The site on this bacterial DUF1801 domain-containing protein poses a mixed chemical problem. Aromatic rings and other greasy side chains lie among several arginines, so a binder has to bury nonpolar surface while leaving charged groups with water or a partner. The effects described here, structures and outcomes alike, are a structural model's predictions, plausible but untested.

Target sequence: MALREIILEFDAEISEAWKYRMPFFLFRQKMFCYLWIDRKTRQPYIGIVEGGKLTHPALIRGSRARMKIIRIEPEKDIPIKTIYNVLEMAQRFYQ

Starting nanobody: QVQLVESGGGLVQAGGSLRLSCAASGFDFDLNPVGWYRQAPGKEREFVAAIIVMLGLTYYADSVKGRFTISRDNAKNTVYLQMNSLKPEDTAVYYCAVADGDGDYYGDEYDYWGQGTQVTVSS

Here is the predicted structure of the unmutated complex.
């Protein structure tokens, strides 16, 4: 699956886990990001656990208290550069 | 109204195979995780396998990797758990569960659970 592989290839220290009934990715053993699907729009998205600490045009908070998401448009190419830019920003909050 | 019905359990000898089914009504398995969990007497419920069809993702507990396969039937709203090389330690009630919420909740709670199907593996 393309999104899973993109996230895993971002950094060798990222590991995958099944947590909170969702696919989670850990960076340095802490929850980093996750994958989900918006049922209304049928769009996959990447949830950024520390996204609330970030400002980026691709990050959407909605009604979330802590997290922000990157929506993935199903009919377009996956925006790998945008995803990696956000993941690089998020990494700075991890030891 | 969402309903989940497991079937396919039974008694089998060690080394044998069973195929469990989880049929849903009022729910679309393509969009949300479907998980299989099991509970042996006197033990806590434990994760077995999960599938998210739209993302093409499957996950397995270490104890079942290489032996169990979770899948979905294209023509039915049904998820399967193919269990091969069964061991007495696999004896448990097997439950399917569906998460039907956004991804912002940190609990391990599923919104809907089936009633369970008994799997018994004799030595």
């Amino acid at each position: 699956m393309a999104l899973r592989e993109i996230i895993l290839e971002f950094d060798a220290e990222i590991s995958e886990a099944w947590k909170y009934r969702m696919p989670f990715f850990l960076f340095r053993q802490k929850m980093f990001c996750y994958l989900w699907i918006d049922r209304k729009t049928r769009q996959p998205y990447i949830g950024i656990v520390e996204g609330g600490k970030l400002t980026h045009p691709a990050l959407i908070r909605g009604s979330r208290a802590r997290m922000k998401i990157i929506r993935i448009e199903p009919e377009k190419d996956i925006p790998i550069k945008t995803i990696y830019n956000v993941l690089e920003m998020a990494q700075r909050f991890y030891q | 109204q969402v309903q989940l019905v497991e079937s396919g359990g039974g008694l089998v000898q060690a080394g044998g195979s069973l195929r469990l089914s989880c049929a849903a009504s009022g729910f679309d398995f393509d969009l949300n995780p479907v998980g299989w969990y099991r509970q042996a007497p006197g033990k806590e419920r434990e994760f077995v396998a999960a599938i998210i069809v739209m993302l093409g993702l499957t996950y397995y507990a270490d104890s079942v990797k290489g032996r169990f396969t979770i899948s979905r039937d294209n023509a039915k709203n049904t998820v399967y758990l193919q269990m091969n090389s069964l061991k007495p330690e696999d004896t448990a009630v097997y439950y399917c569960a569906v998460a039907d919420g956004d991804g912002d909740y940190y609990g391990d709670e599923y919104d809907y659970w089936g009633q369970g199907t008994q799997v018994t593996v004799s030595s």

Residues are numbered sequentially along each chain, not by an antibody scheme. Each round mutates the incumbent, the best nanobody so far, and is judged against it.

Problem: What does A99G do in CDR3?

Solution: It is predicted to diminish binding. The binder's A99 rests against target R21, and with glycine the complex cannot be modelled with confidence. Losing the methyl group may remove that support or loosen the loop. The starting design remains the incumbent.

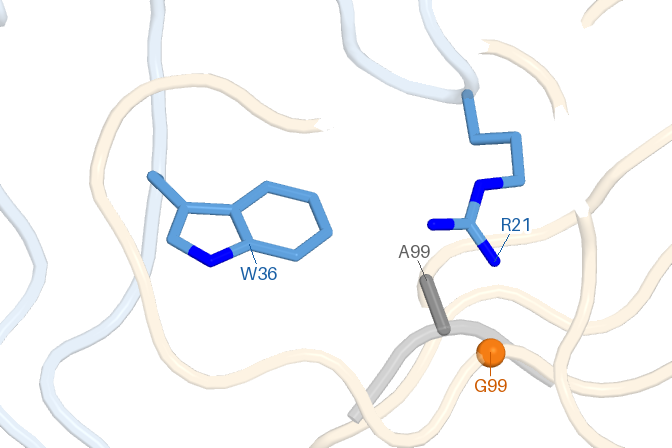
A99G near target R21 and W36, with the old side chain gray, the new one orange and target residues blue. Here and below, any dashes link polar atoms that lie close in one sampled model; the text counts only contacts that most of the models share.

Problem: How does I52F+G103Y fare?

Solution: It brings a large predicted gain and becomes the incumbent. In CDR2, F52 keeps the isoleucine's contact with target P23 and trades W18 for W36 and I37. In CDR3, Y103 lies against target Y20, M22 and M67, where glycine only grazed the surface. Both rings plausibly bury more nonpolar area, though their shares cannot be separated. The gain comes despite binder Y59 losing its hydrogen bond to target E16.

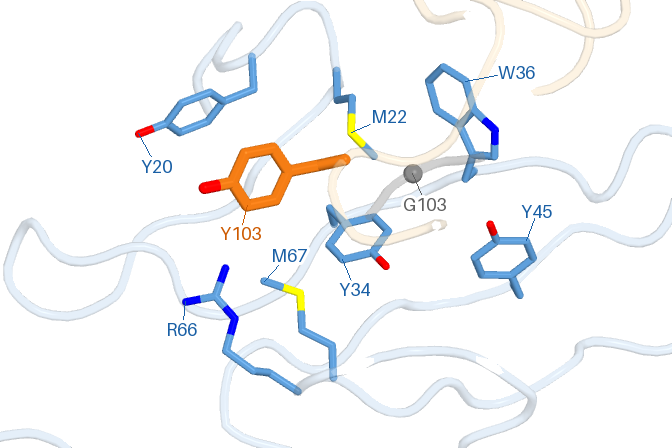
G103Y with target Y20, M22, Y34, W36 and M67.

Problem: What follows from F52G+G101D?

Solution: The pair comes out far behind in the prediction, with no reliable placement on the target. F52G strips the ring from target P23, W36 and I37, while G101D puts a charge where the binder skims target W36. Either could be costly.

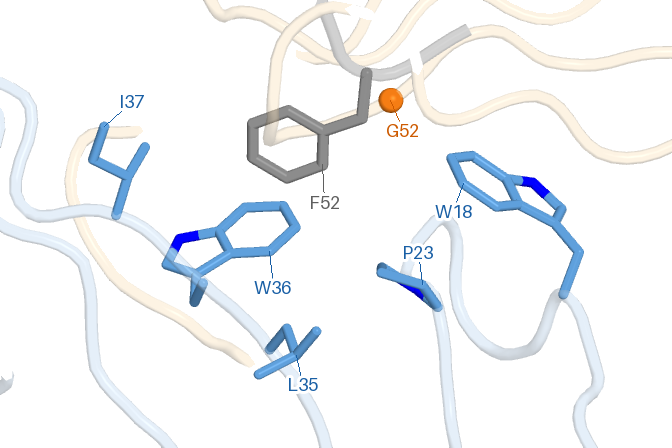
F52G with target W18, P23, L35, W36 and I37.

Problem: What about D28L+P33I+Y103S?

Solution: The calculation strongly disfavors it and finds no convincing complex. In the incumbent, CDR1's D28 only brushes target R42, but P33 sits against target W18 and W36. Disturbing that fit, or shrinking Y103 to a small polar serine, seems the likelier cause.

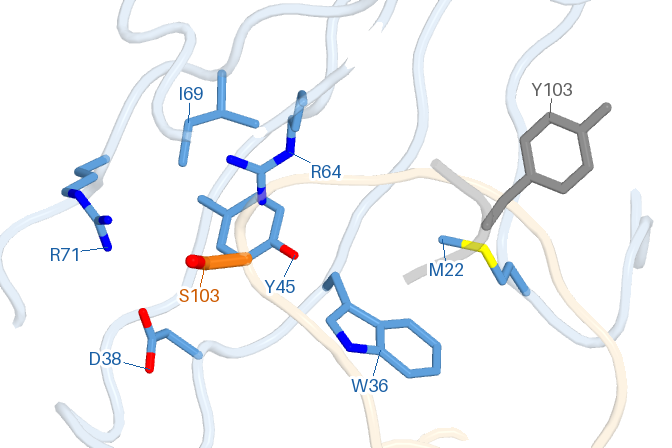
Y103S, overlaid on the earlier pose, with target M22, W36, Y45 and R64.

Problem: How does Y59W+A99V compare?

Solution: It is predicted to weaken binding greatly. At CDR2 position 59, tryptophan keeps target W18 and P23 but loses E16 and A17. Binder V99 still meets target R21, while binder D102 comes off target W36. The larger side chains may fit poorly, though these modest shifts hardly explain so large a loss.

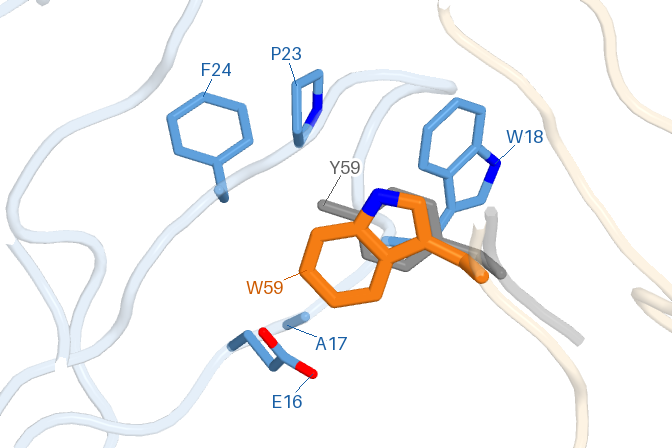
Y59W with target E16, A17, W18 and P23.

Problem: What happens with G56K in CDR2?

Solution: It is predicted to boost binding, and the new incumbent carries I52F+G56K+G103Y. The glycine barely reaches target M1 and the lysine makes no lasting contact, so the contacts leave this gain unexplained.

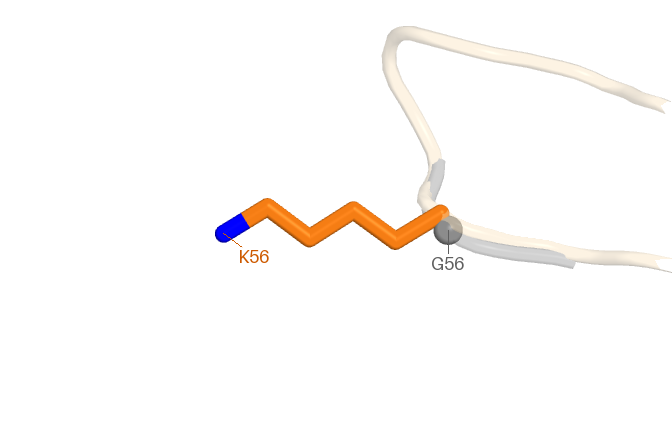
G56K, with no target residue near enough to draw.

Problem: Where does K56G+V98I+A99G land?

Solution: It lands far behind in the prediction. Binder positions 56 and 98 have no stable target contact before or after, and G99 only grazes target R21 and W36. Binder N32 also leaves target R39. Undoing the favored G56K may contribute, but no mutation is isolated.

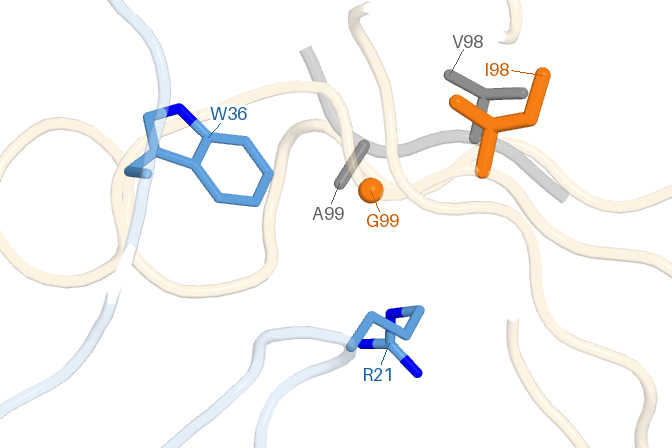
A99G and V98I with target R21 and W36.

Problem: What is the effect of L55F in CDR2?

Solution: The result is a predicted loss. Leucine nestles against target L35, I37 and P44. Phenylalanine keeps L35 and P44 and adds L3 and W36, but gives up I37. Binder L31, D102 and Y103 lose contacts with target R39, M22 and F24, respectively, suggesting that the ring nudges the other loops out of place.

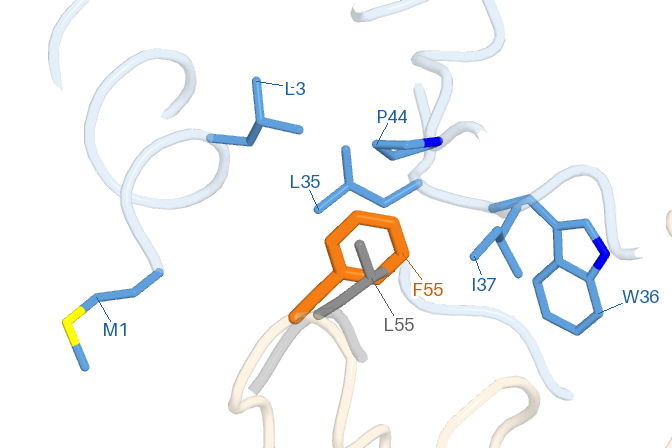
L55F with target L3, L35, W36, I37 and P44.

Problem: How is P33R+Y59K+Y106I received?

Solution: It is heavily disfavored by the calculation, and its binding mode is uncertain. Binder P33 and Y59 both lean on target W18, so long, charged replacements probably spoil a close nonpolar fit. CDR3's Y106 has only a glancing contact with target R21 to lose.

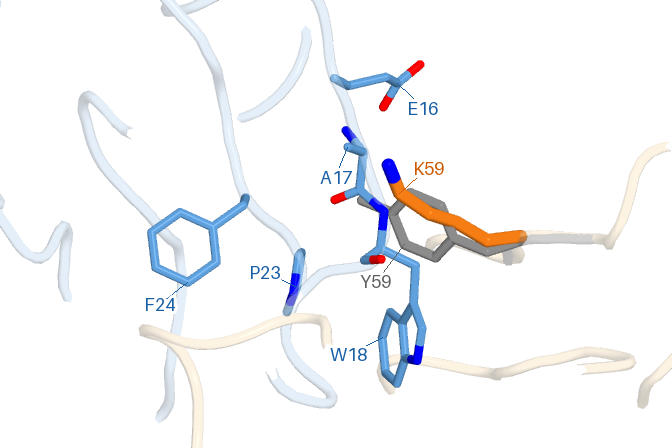
Y59K, overlaid on the earlier pose, with target E16, A17, W18 and P23.

Problem: What comes of P33K+Y105Q?

Solution: A large predicted loss follows, with no dependable pose. Lysine replaces the binder's compact proline beside target W18 and W36. Glutamine replaces a CDR3 tyrosine that hydrogen-bonds to target S63 and lies against R64. Both alter existing contacts, so the cause stays open.

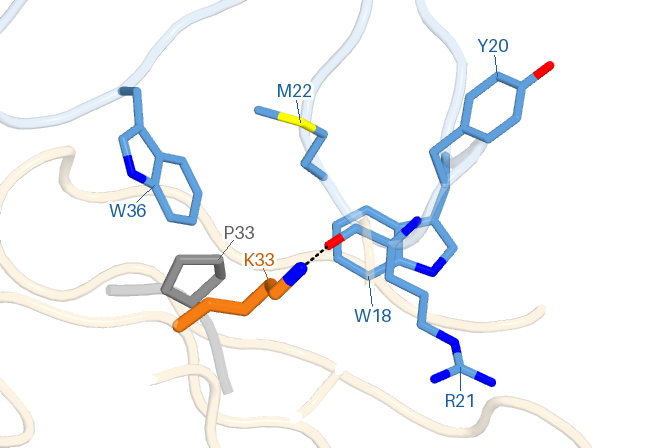
P33K with target W18, Y20, R21, M22 and W36.

Problem: How does A99E+E109D+Y110D perform in CDR3?

Solution: It comes out behind in the prediction. Binder E99 forms a salt bridge with target R21, but positions 109 and 110 let go of that arginine, and backbone hydrogen bonds to it from binder G101, G107 and E109 vanish. The new charge pair apparently cannot repay what is lost.

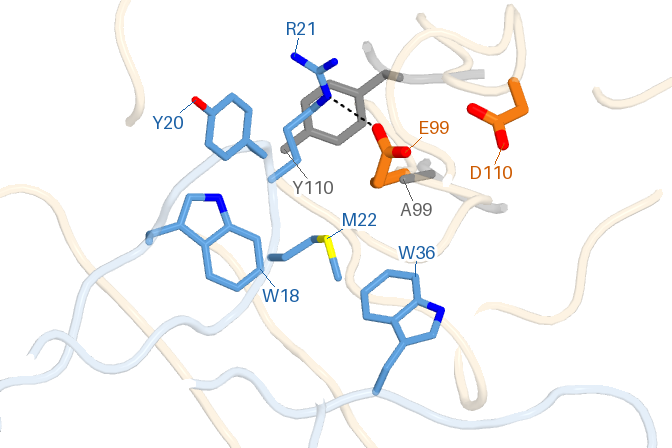
A99E and Y110D with target W18, Y20, R21, M22 and W36.

Problem: What does L31Q+Y59V+G107Y bring?

Solution: It is predicted to diminish binding sharply, and no trustworthy complex emerges. Binder L31 lies along target R39 and R42, Y59 covers target A17, W18 and P23, and G107 bonds to target R21 through its backbone. Added polarity, a missing ring or a crowded loop could each be responsible.

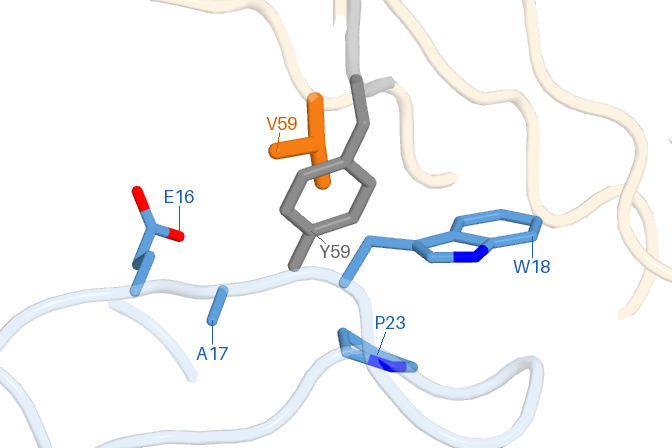
Y59V with target E16, A17, W18 and P23.

Problem: What does Y105N do?

Solution: Predicted binding is about unchanged, and the incumbent stays. Asparagine gives up the tyrosine's hydrogen bond to target S63 and its contact with R64, while binder D102 picks up target Y45. The tyrosine looks dispensable, which points to P33K as the likelier burden in P33K+Y105Q.

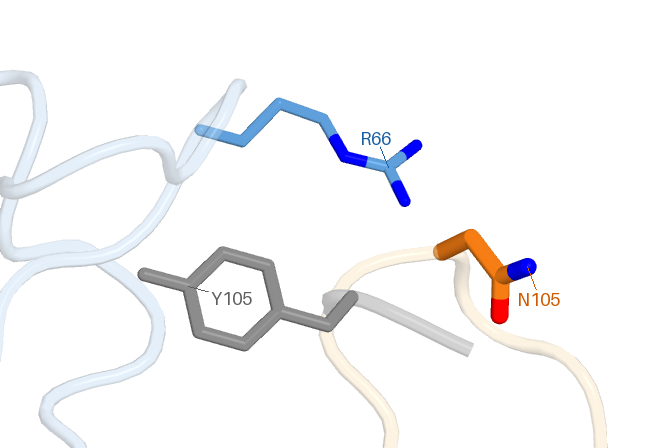
Y105N near target R66, with the old binder overlaid on the new pose.

Problem: How does P33K+L55G+D108L turn out?

Solution: The calculation disfavors it by a wide margin and cannot settle on a pose. Lysine again replaces the proline by the target's tryptophans, L55G removes the side chain covering target L35, I37 and P44, and D108L alters a CDR3 contact with target Y20. Their costs cannot be separated.

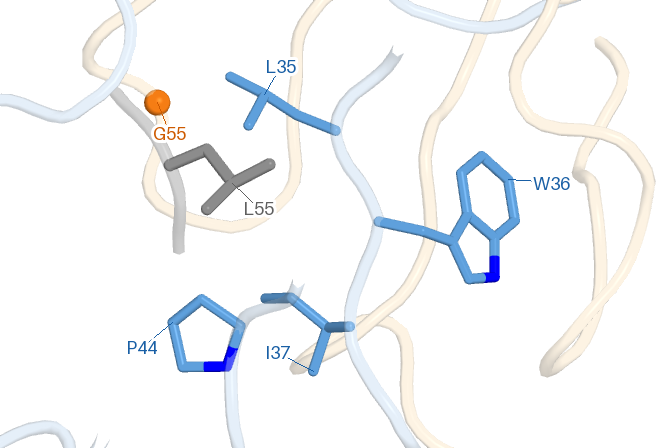
L55G, overlaid on the earlier pose, with target L35, W36, I37 and P44.

Problem: What is the outcome of E109P in CDR3?

Solution: It is predicted to weaken binding. The backbone hydrogen bond from binder E109 to target R21 disappears, as does the one from G101, and binder D102 leaves target M22 and W36. Proline restricts the backbone and lacks an amide hydrogen, so it may reshape the loop.

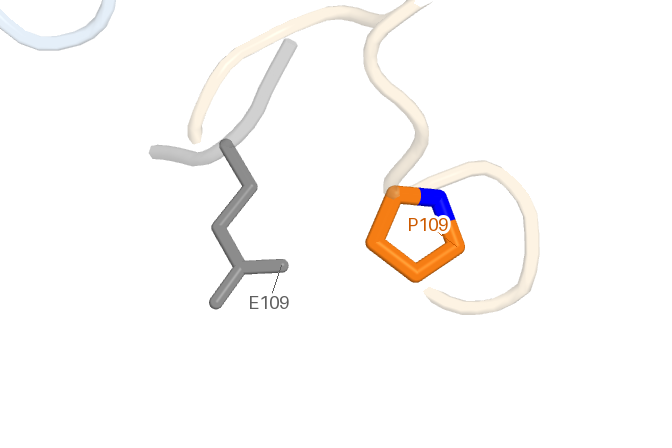
E109P, with the old binder overlaid on the new pose and no target residue near enough to draw.

Problem: How does L31I+D102Y+Y103H measure up?

Solution: It is a predicted loss. Binder I31 adds target I37, but Y102 abandons the aspartate's hydrogen bonds to target Y34 and Y45 and its salt bridge with R64. Binder H103 makes a backbone hydrogen bond to target Y34 in place of the tyrosine's packing against Y20, M22, F24 and M67. These CDR3 losses probably dominate.

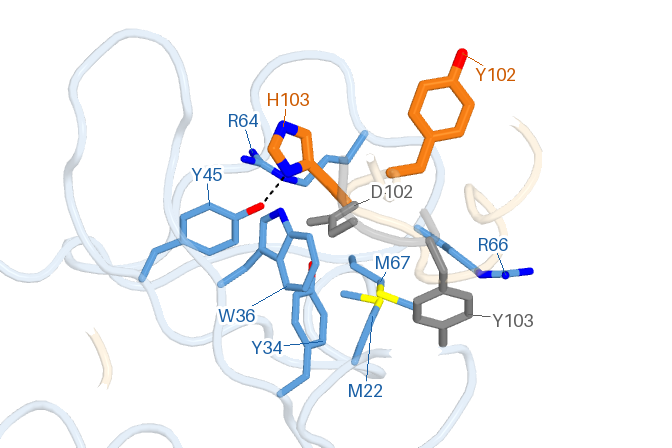
D102Y and Y103H with target M22, Y34, Y45, R64 and M67.

Problem: What results from L31F+A99G+Y105N?

Solution: It is predicted to strengthen binding and becomes the incumbent. Binder F31 keeps target R42 and trades R39 for the nonpolar I37, while G99 and N105 make little or no contact. Binder Y103 extends to target M31 and V49, and framework Y37 switches its hydrogen bond from target W18 to R21. L31F is a tempting explanation but is never tried alone, and A99G, disfavored earlier, may depend on its surroundings.

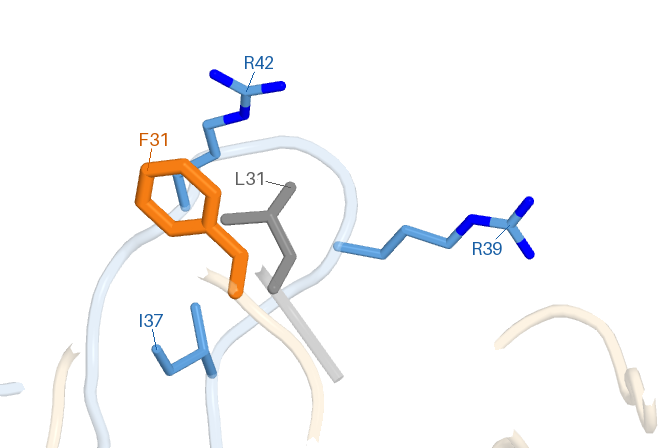
L31F with target I37, R39 and R42.

The best design overall carries L31F+I52F+G56K+A99G+G103Y+Y105N. It comes out far ahead of the start in the prediction, with a confidently modelled interface.

Final nanobody: QVQLVESGGGLVQAGGSLRLSCAASGFDFDFNPVGWYRQAPGKEREFVAAIFVMLKLTYYADSVKGRFTISRDNAKNTVYLQMNSLKPEDTAVYYCAVGDGDYDNYGDEYDYWGQGTQVTVSS

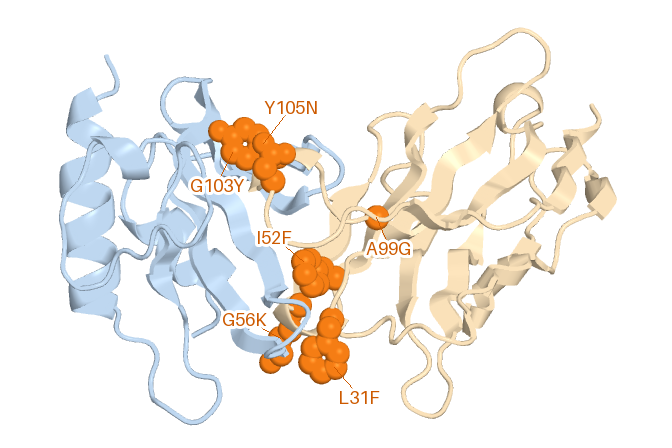
The final complex, with the target pale blue, the binder pale orange and side chains that differ from the start as orange spheres.

Against this target, the predictions favor fitted nonpolar cover. Binder P33, F47, A50 and Y59 surround target W18, while F31, F52, M54 and L55 gather on target I37. Y103 spans target Y20, F24, M31, Y34, V49 and M67. The favored designs have aromatic rings at binder positions 52 and 103, joined by one at 31 in the best, with leucine at 55 and an unexplained lysine at 56.

Acidic side chains meet the target's arginines in the final model: binder D28 pairs with R42, D111 with R21, and D104 with R64, also hydrogen-bonding to target Y34 and Y45.

The predictions argue against phenylalanine at binder position 55 and proline at 109. Every variant that replaces P33 or Y59, or removes the ring at 52 or 103, is also disfavored, though always alongside other mutations. Position 105 can spare its tyrosine, and glycine at 99 is favored only in combination with L31F+Y105N.